The surface this nanobody covers on its target, a HicA family toxin from a type II toxin-antitoxin system, is a stretch of beta sheet where exposed hydrophobic side chains lie among charged ones. All structures and outcomes here are predictions from a model, and none has been checked by experiment.

Target sequence: MSRKLPRITGKDLVKALQRADFRIVRIKGSHYHLYHDEKEVLVTIPVHSGKILAPKTLKCILKAAGISLDELDNLL

Starting nanobody: EVQLVESGGGLVQPGGSLTLSCAASGFSVSDYIVAWYRQAPGKKRELVAGIFPDSDPLYMDSVKGRFTISRDNAKNSVYLQMNSLRAEDTAVYYCAAQDPGIGSKLYWGQGTLVTVSS

Numbering is sequential along each chain, not an antibody scheme, and residues belong to the binder unless labelled as the target's.

At the start, the framework supplies much of the interface. Tyr37 and Leu47 rest against target Tyr35, Met60 against target Val25 and Trp108 against target Glu40, while Lys44 and Arg45 form salt bridges with target Glu38 and Glu40, respectively. CDR2 contributes Phe52, Asp56 and Leu58. Each mutant is built on and compared with the baseline, the best design so far.

## Mutant 1

I33S shrinks a CDR1 residue that grazes target Leu42. In CDR2, D54Y replaces an aspartate with no steady contact, and D56V removes the salt bridge to target Arg26. The combination is predicted to be deleterious. No reliable bound structure emerges, so the lost charge pair is only a plausible cause.

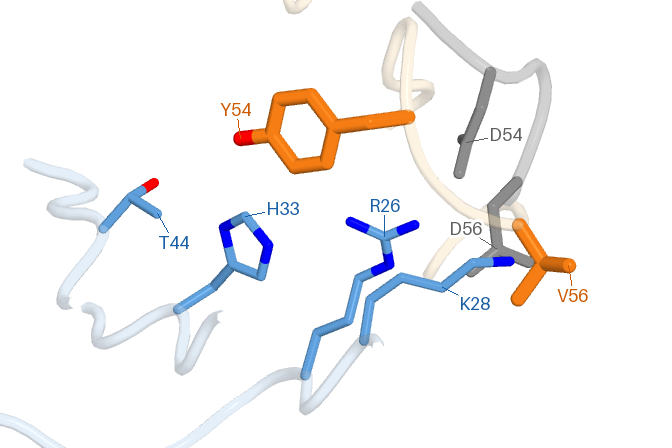
D56V and D54Y overlaid on the baseline pose, with old side chains gray, new ones orange and target Arg26, Lys28, His33 and Thr44 blue. Throughout, dashed lines are the polar contacts of just the one model drawn; the discussion ignores those that don't recur across predictions.

## Mutant 2

D56G also removes the bridge to target Arg26. It comes with two CDR3 mutations: Q98N, where glutamine brushes target Leu42, and I102G, where isoleucine has no stable partner. This is a poorer predicted binder. Its placement is uncertain, and the three effects cannot be separated.

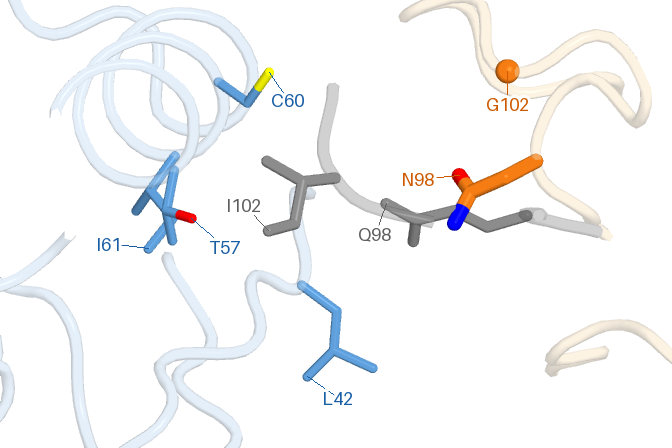
Q98N and I102G overlaid on the baseline pose, near target Leu42, Thr57, Cys60 and Ile61.

## Mutant 3

I33L reshapes the side chain at the edge of target Leu42, and D54I makes the unengaged Asp54 hydrophobic. The pair is predicted to be deleterious. The model cannot settle on a pose even with Asp56 intact, so contacts offer no explanation.

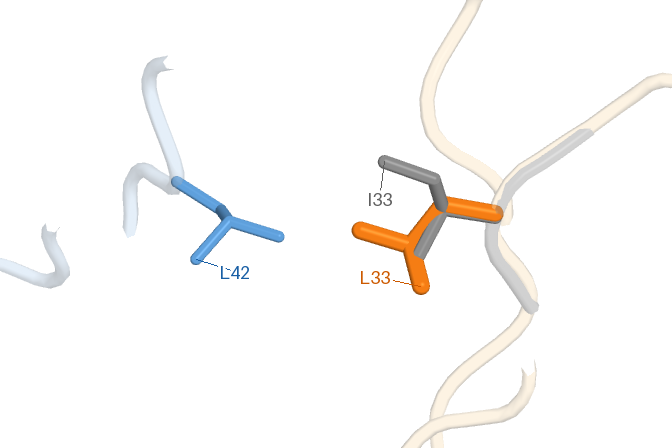
I33L overlaid on the baseline pose, beside target Leu42.

## Mutant 4

F52L removes the ring lying against target His33 and Leu42, L58I alters the contact with target Val25, and Q98N shortens the glutamine near target Leu42. The result is a poorer predicted binder, with no dependable pose. These conservative swaps may together spoil the fit against the sheet.

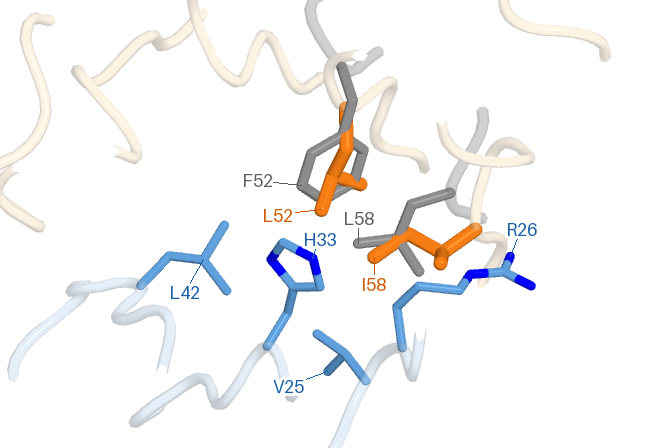
L58I and F52L with target Val25, Arg26, His33 and Leu42.

## Mutant 5

F52L again takes the ring away from target His33 and Leu42, now with Q98V at the fringe of that leucine and I102N at a position lacking steady contact. The set is predicted to be deleterious, and its binding mode is unresolved. F52L is a shared suspect, but it is never tested alone.

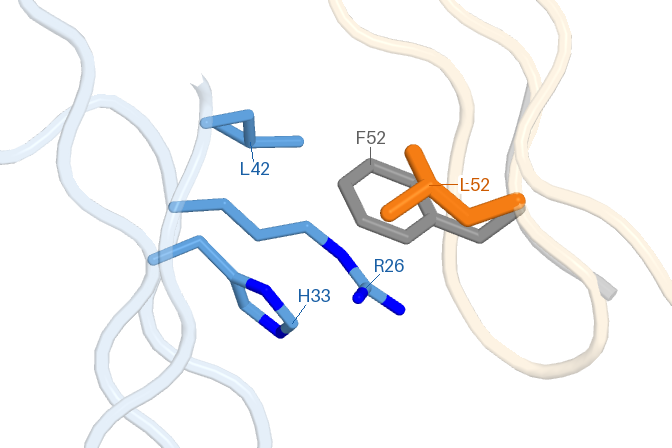
F52L overlaid on the baseline pose, with target Arg26, His33 and Leu42.

## Mutant 6

F52Y adds a hydroxyl to the ring on target His33 and Leu42, D56Q neutralizes the partner of target Arg26, and L106Y enlarges a CDR3 residue skimming target Glu40. This mutant is a poorer predicted binder and cannot be placed reliably. A buried hydroxyl or the missing charge could be responsible.

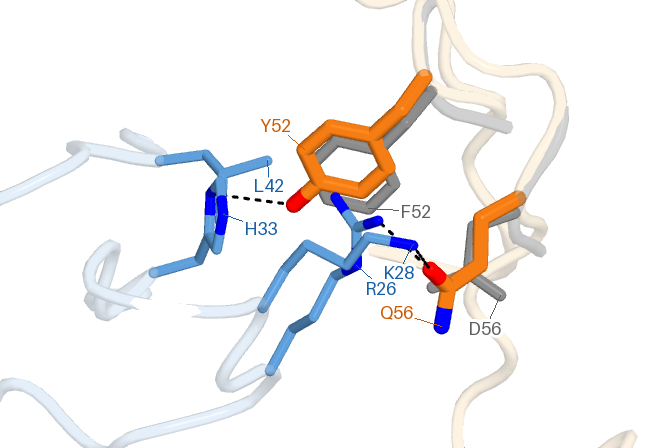
F52Y and D56Q with target Arg26, Lys28, His33 and Leu42.

## Mutant 7

D56G removes the salt bridge to target Arg26, while P57T in CDR2 and P100Q in CDR3 replace prolines with no steady contact. Together they are predicted to be beneficial, and all three enter the baseline.

Gly56 hardly reaches target Arg26, but Thr57 makes a backbone hydrogen bond to it. Gln100 hydrogen-bonds to the backbone of target Leu42, and the unchanged Ser104 to that of target Lys63, in a helix. Proline restricts the chain and lacks an amide hydrogen, so replacing it may let both loops settle onto the target. The Asp56 bridge appears dispensable in this setting.

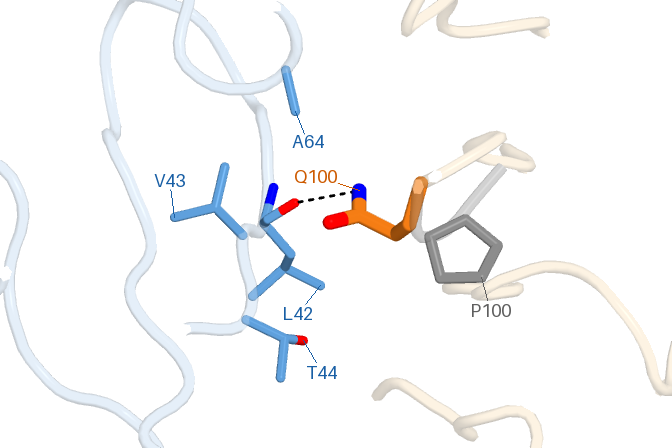
P100Q with target Leu42, Val43, Thr44 and Ala64, the previous binder overlaid on the new pose.

## Mutant 8

Q98H, S104G and L106T all fall in CDR3. In the new baseline, Gln98 lies against target Val41 and Leu42 and bonds to the latter's backbone. Ser104 contacts target Lys63 and Ala64, with its hydrogen bond to the former, and Leu106 leans on target Glu40. The mutant is a far better predicted binder and becomes the baseline.

His98 keeps the packing without the hydrogen bond, Gly104 and Thr106 make only light contact, and Tyr37 loses a bond to the backbone of target Glu40. In exchange, Arg45 packs against that glutamate, and Gln100 gains contact with target Val43 and a hydrogen bond to the backbone of target Thr44. The smaller side chains may let the loop seat Gln100 more snugly, so the benefit could arise at a residue that is not itself mutated.

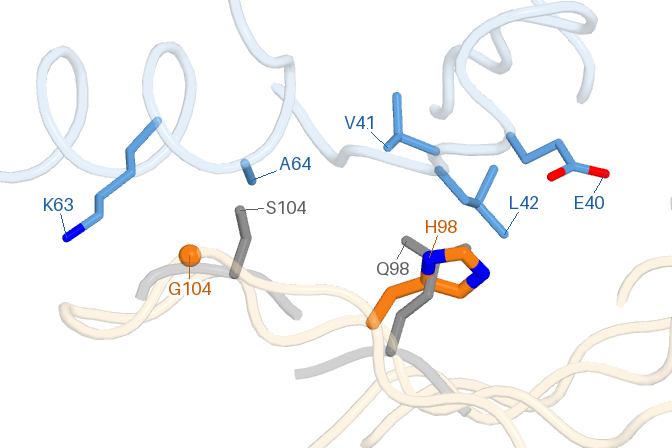
Q98H and S104G with target Glu40, Val41, Leu42, Lys63 and Ala64.

## Mutant 9

G56V and G101D add side chains to glycines that just reach target Arg26 and Cys60, respectively. The predicted effect is strongly deleterious, and no trustworthy pose remains. Either site may lack room for the new group or rely on backbone angles that come more easily to glycine.

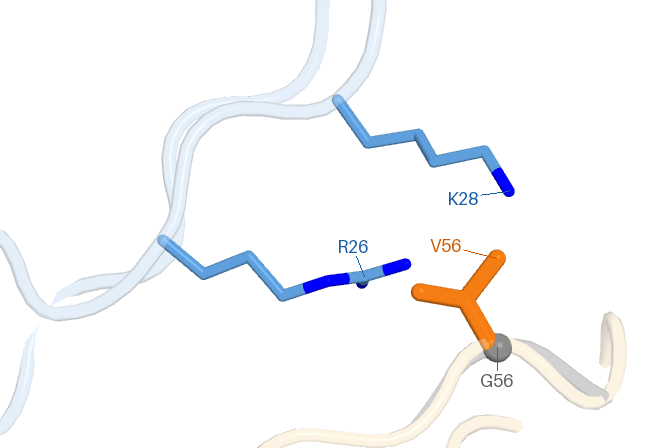
G56V overlaid on the baseline pose, near target Arg26 and Lys28.

## Mutant 10

T57H changes the residue with a backbone hydrogen bond to target Arg26, and H98V replaces the ring on target Val41 and Leu42. This is a much poorer predicted binder. The hydrogen bond disappears, Val98 only grazes target Leu42 and Ala64, and Gln100 loses target Ile61. Both loops seem to loosen, so neither mutation takes sole blame.

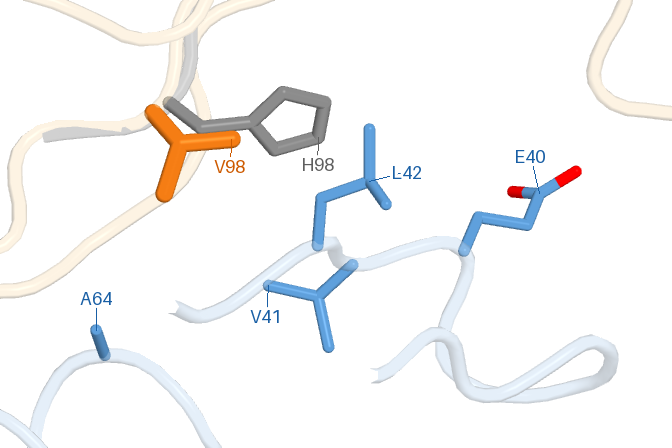
H98V with target Glu40, Val41, Leu42 and Ala64.

## Mutant 11

L58F enlarges a leucine now touching target Val25, Arg26 and Leu42. Q100L replaces the glutamine nestled among target Val43, Thr44, Ile61 and Ala64, and T106A trims a light contact with target Glu40 and Val41. The trio is predicted to be strongly deleterious.

Phe58 retains only target Val25, and Leu100 and Ala106 have no steady partners. His98 also loses target Val41, and Ile102 its backbone hydrogen bond to target Lys63. Leucine's side chain cannot hydrogen-bond to the target's backbone, which may release CDR3.

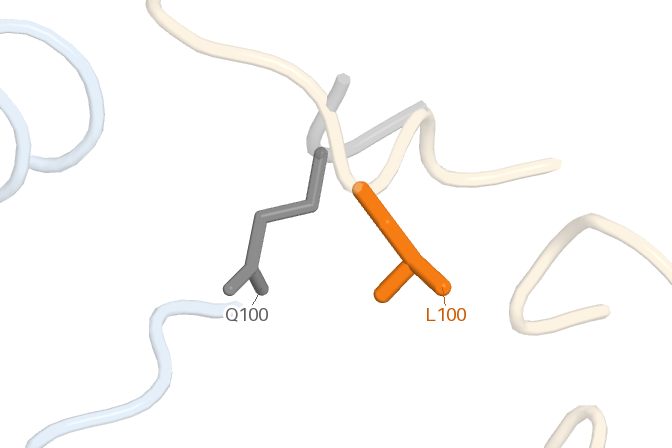
Q100L with the previous binder overlaid on the new pose and no target residue near enough to draw.

## Mutant 12

F52V removes the ring on target His33, Q100A truncates the glutamine bonded to target Thr44, and I102L alters the residue with a backbone bond to target Lys63. A far poorer predicted binder results. With no clear pose to inspect, the emptied space at position 100 is a reasonable guess at the cause.

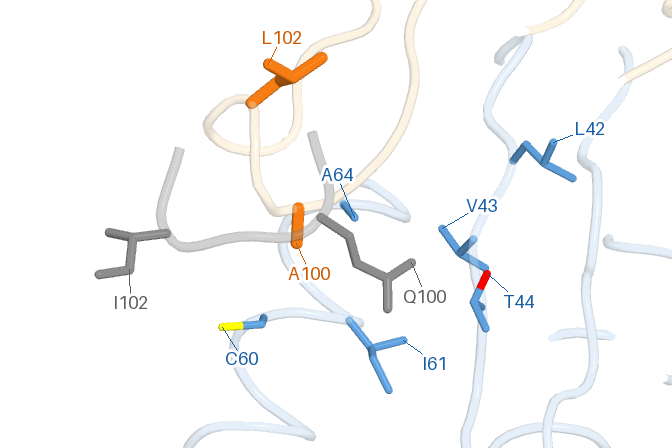
Q100A and I102L with target Leu42, Val43, Thr44, Cys60, Ile61 and Ala64.

## Mutant 13

I33T puts a smaller, polar residue where isoleucine now rests on target Leu42, and P53I replaces a CDR2 proline with no steady contact. The pair is predicted to be beneficial and is carried forward. Thr33 only brushes target Leu42 and Ile53 finds no partner, so the contacts do not explain the gain. An effect on loop shape is possible.

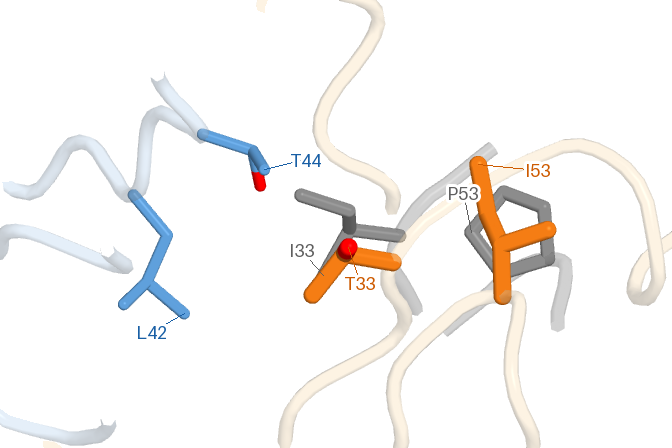
I33T and P53I near target Leu42 and Thr44.

## Mutant 14

G56E adds an acid where glycine grazes target Arg26, and Q100K replaces the amide among target Val43, Thr44, Ile61 and Ala64. The mutant is a much poorer predicted binder, without a reliable pose. Burying a charge in that largely nonpolar site would be costly, though losing Gly56 may also matter.

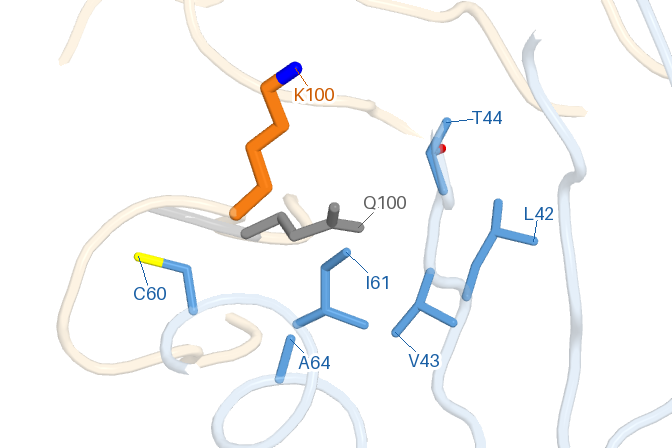
Q100K with target Leu42, Val43, Thr44, Cys60, Ile61 and Ala64.

## Mutant 15

T33W, Q100Y and T106W introduce large aromatics. Thr33 lightly touches target Leu42, Gln100 bonds to target Thr44, and Thr106 skims target Glu40 and Val41. The combination is predicted to be highly deleterious. Crowding is a likely reason, but there is no dependable structure to confirm it.

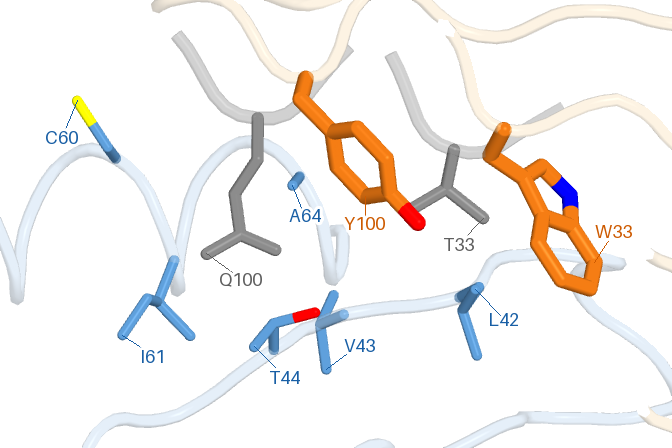
Q100Y and T33W with target Leu42, Val43, Thr44, Cys60, Ile61 and Ala64.

## Mutant 16

Y32F in CDR1 and K105T in CDR3 change residues with no steady contact, while G101S adds a small side chain at the edge of target Cys60. The predicted effect is neutral, and the baseline stays. Contacts at all three sites are essentially unchanged, suggesting that position 101 does not strictly need glycine.

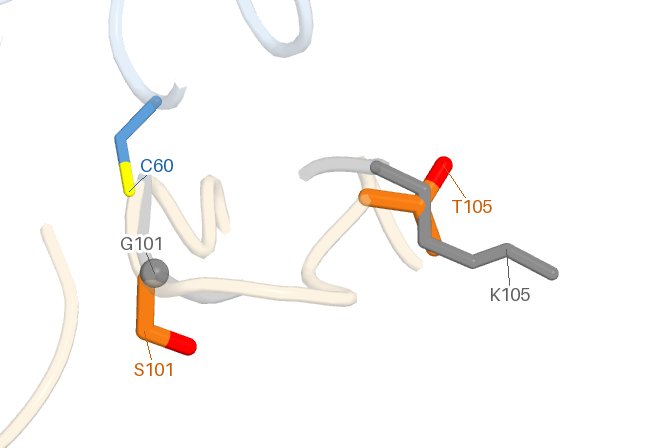
G101S and K105T with target Cys60.

## Mutant 17

D99L replaces a CDR3 aspartate just touching target Ala64, and Q100R replaces the glutamine among target Val43, Thr44, Ile61 and Ala64. This is a far poorer predicted binder, and its position on the target is unclear. Arginine can donate hydrogen bonds, but its bulk and charge probably suit the site badly. Asp99 might also help shape the loop.

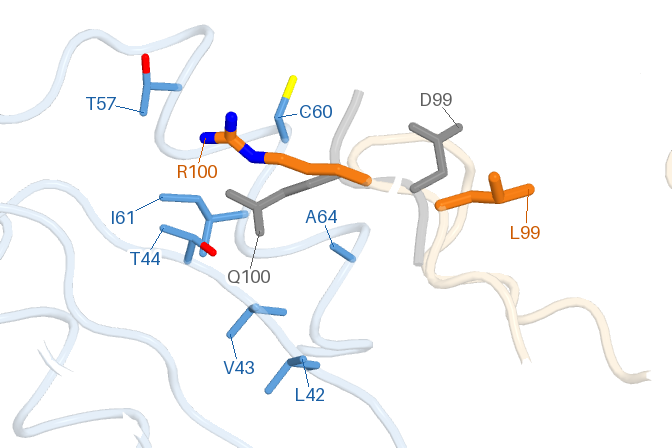
Q100R and D99L with target Leu42, Val43, Thr44, Thr57, Cys60, Ile61 and Ala64.

## Mutant 18

H98I swaps the ring on target Val41 and Leu42 for a branched chain, and G103D adds an acid where glycine brushes target Lys63. The pair is predicted to be strongly deleterious.

Several contacts nevertheless appear: Asp103, Gly104 and Tyr37 form backbone hydrogen bonds with target Lys63, Ala64 and Glu40, respectively, and Phe52 reaches target Leu42. However, Ile98 loses target Val41, Gln100 loses target Ile61 and Ala64, and Ile102 loses target Lys56. Extra hydrogen bonds apparently cannot make up for looser CDR3 packing.

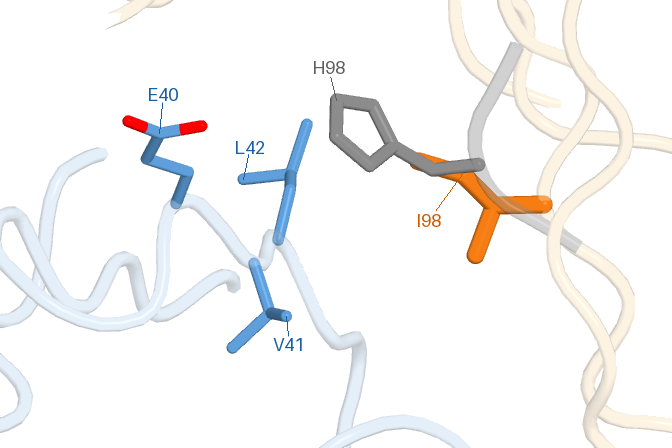
H98I with target Glu40, Val41 and Leu42.

## Mutant 19

L58V shortens the residue on target Val25, and Q100L removes the amide bonded to the backbone of target Thr44. The outcome is a much poorer predicted binder. Val58 scarcely reaches its partner, and Leu100 only skims target Leu42, Val43, Thr44 and Cys60. As in mutant 11, a hydrophobic side chain of similar size seems no substitute for glutamine.

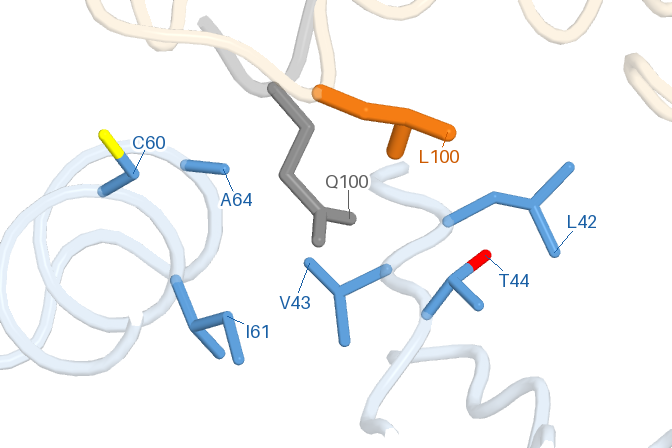
Q100L with target Leu42, Val43, Thr44, Cys60, Ile61 and Ala64.

## What the target wants

The best design is mutant 13, a far better predicted binder than the start, with a confidently modelled interface. It carries I33T, P53I, D56G, P57T, Q98H, P100Q, S104G and L106T.

Final nanobody: EVQLVESGGGLVQPGGSLTLSCAASGFSVSDYTVAWYRQAPGKKRELVAGIFIDSGTLYMDSVKGRFTISRDNAKNSVYLQMNSLRAEDTAVYYCAAHDQGIGGKTYWGQGTLVTVSS

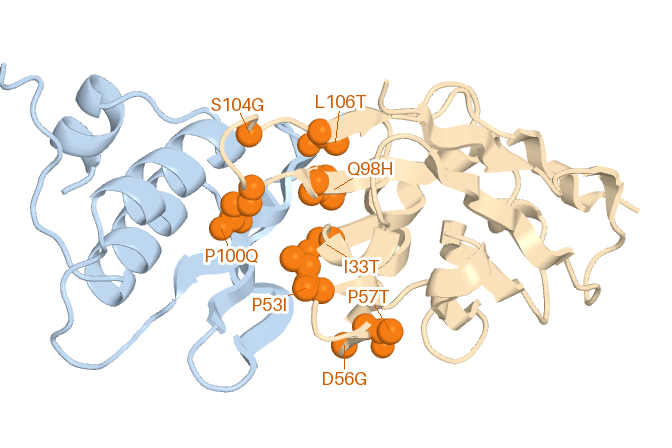
The final complex, with the target pale blue, the binder pale orange and side chains that differ from the start as orange spheres.

The predictions favor a CDR3 that spans the target's sheet and helix. Gln100 packs among target Val43, Thr44, Ile61 and Ala64 and hydrogen-bonds to the threonine's backbone, suggesting a need for a slender, neutral, polar side chain. His98 lays a ring on target Val41 and Leu42, and both mutants that replace it with a branched chain also loosen Gln100. Ile102 adds packing on target Lys56 and a backbone hydrogen bond to target Lys63.

In CDR2, the favored design keeps aromatic Phe52 on target Arg26 and His33 and aliphatic Leu58 on target Val25, while Asp54 now supplies the salt bridge to target Arg26. The framework, never varied here, provides Tyr37 and Leu47 against target Tyr35, Trp108 against target Glu40, and basic Lys44 and Arg45 opposite target Glu38 and Glu40.

Because every mutant combines mutations, preferences at single positions remain inferences. Within that limit, the predictions favor small residues at binder positions 56, 104 and 106. They argue against acids at 101 or 103, against valine or isoleucine at 98, and most consistently against trading Gln100 for a shorter, hydrophobic, aromatic or positively charged residue.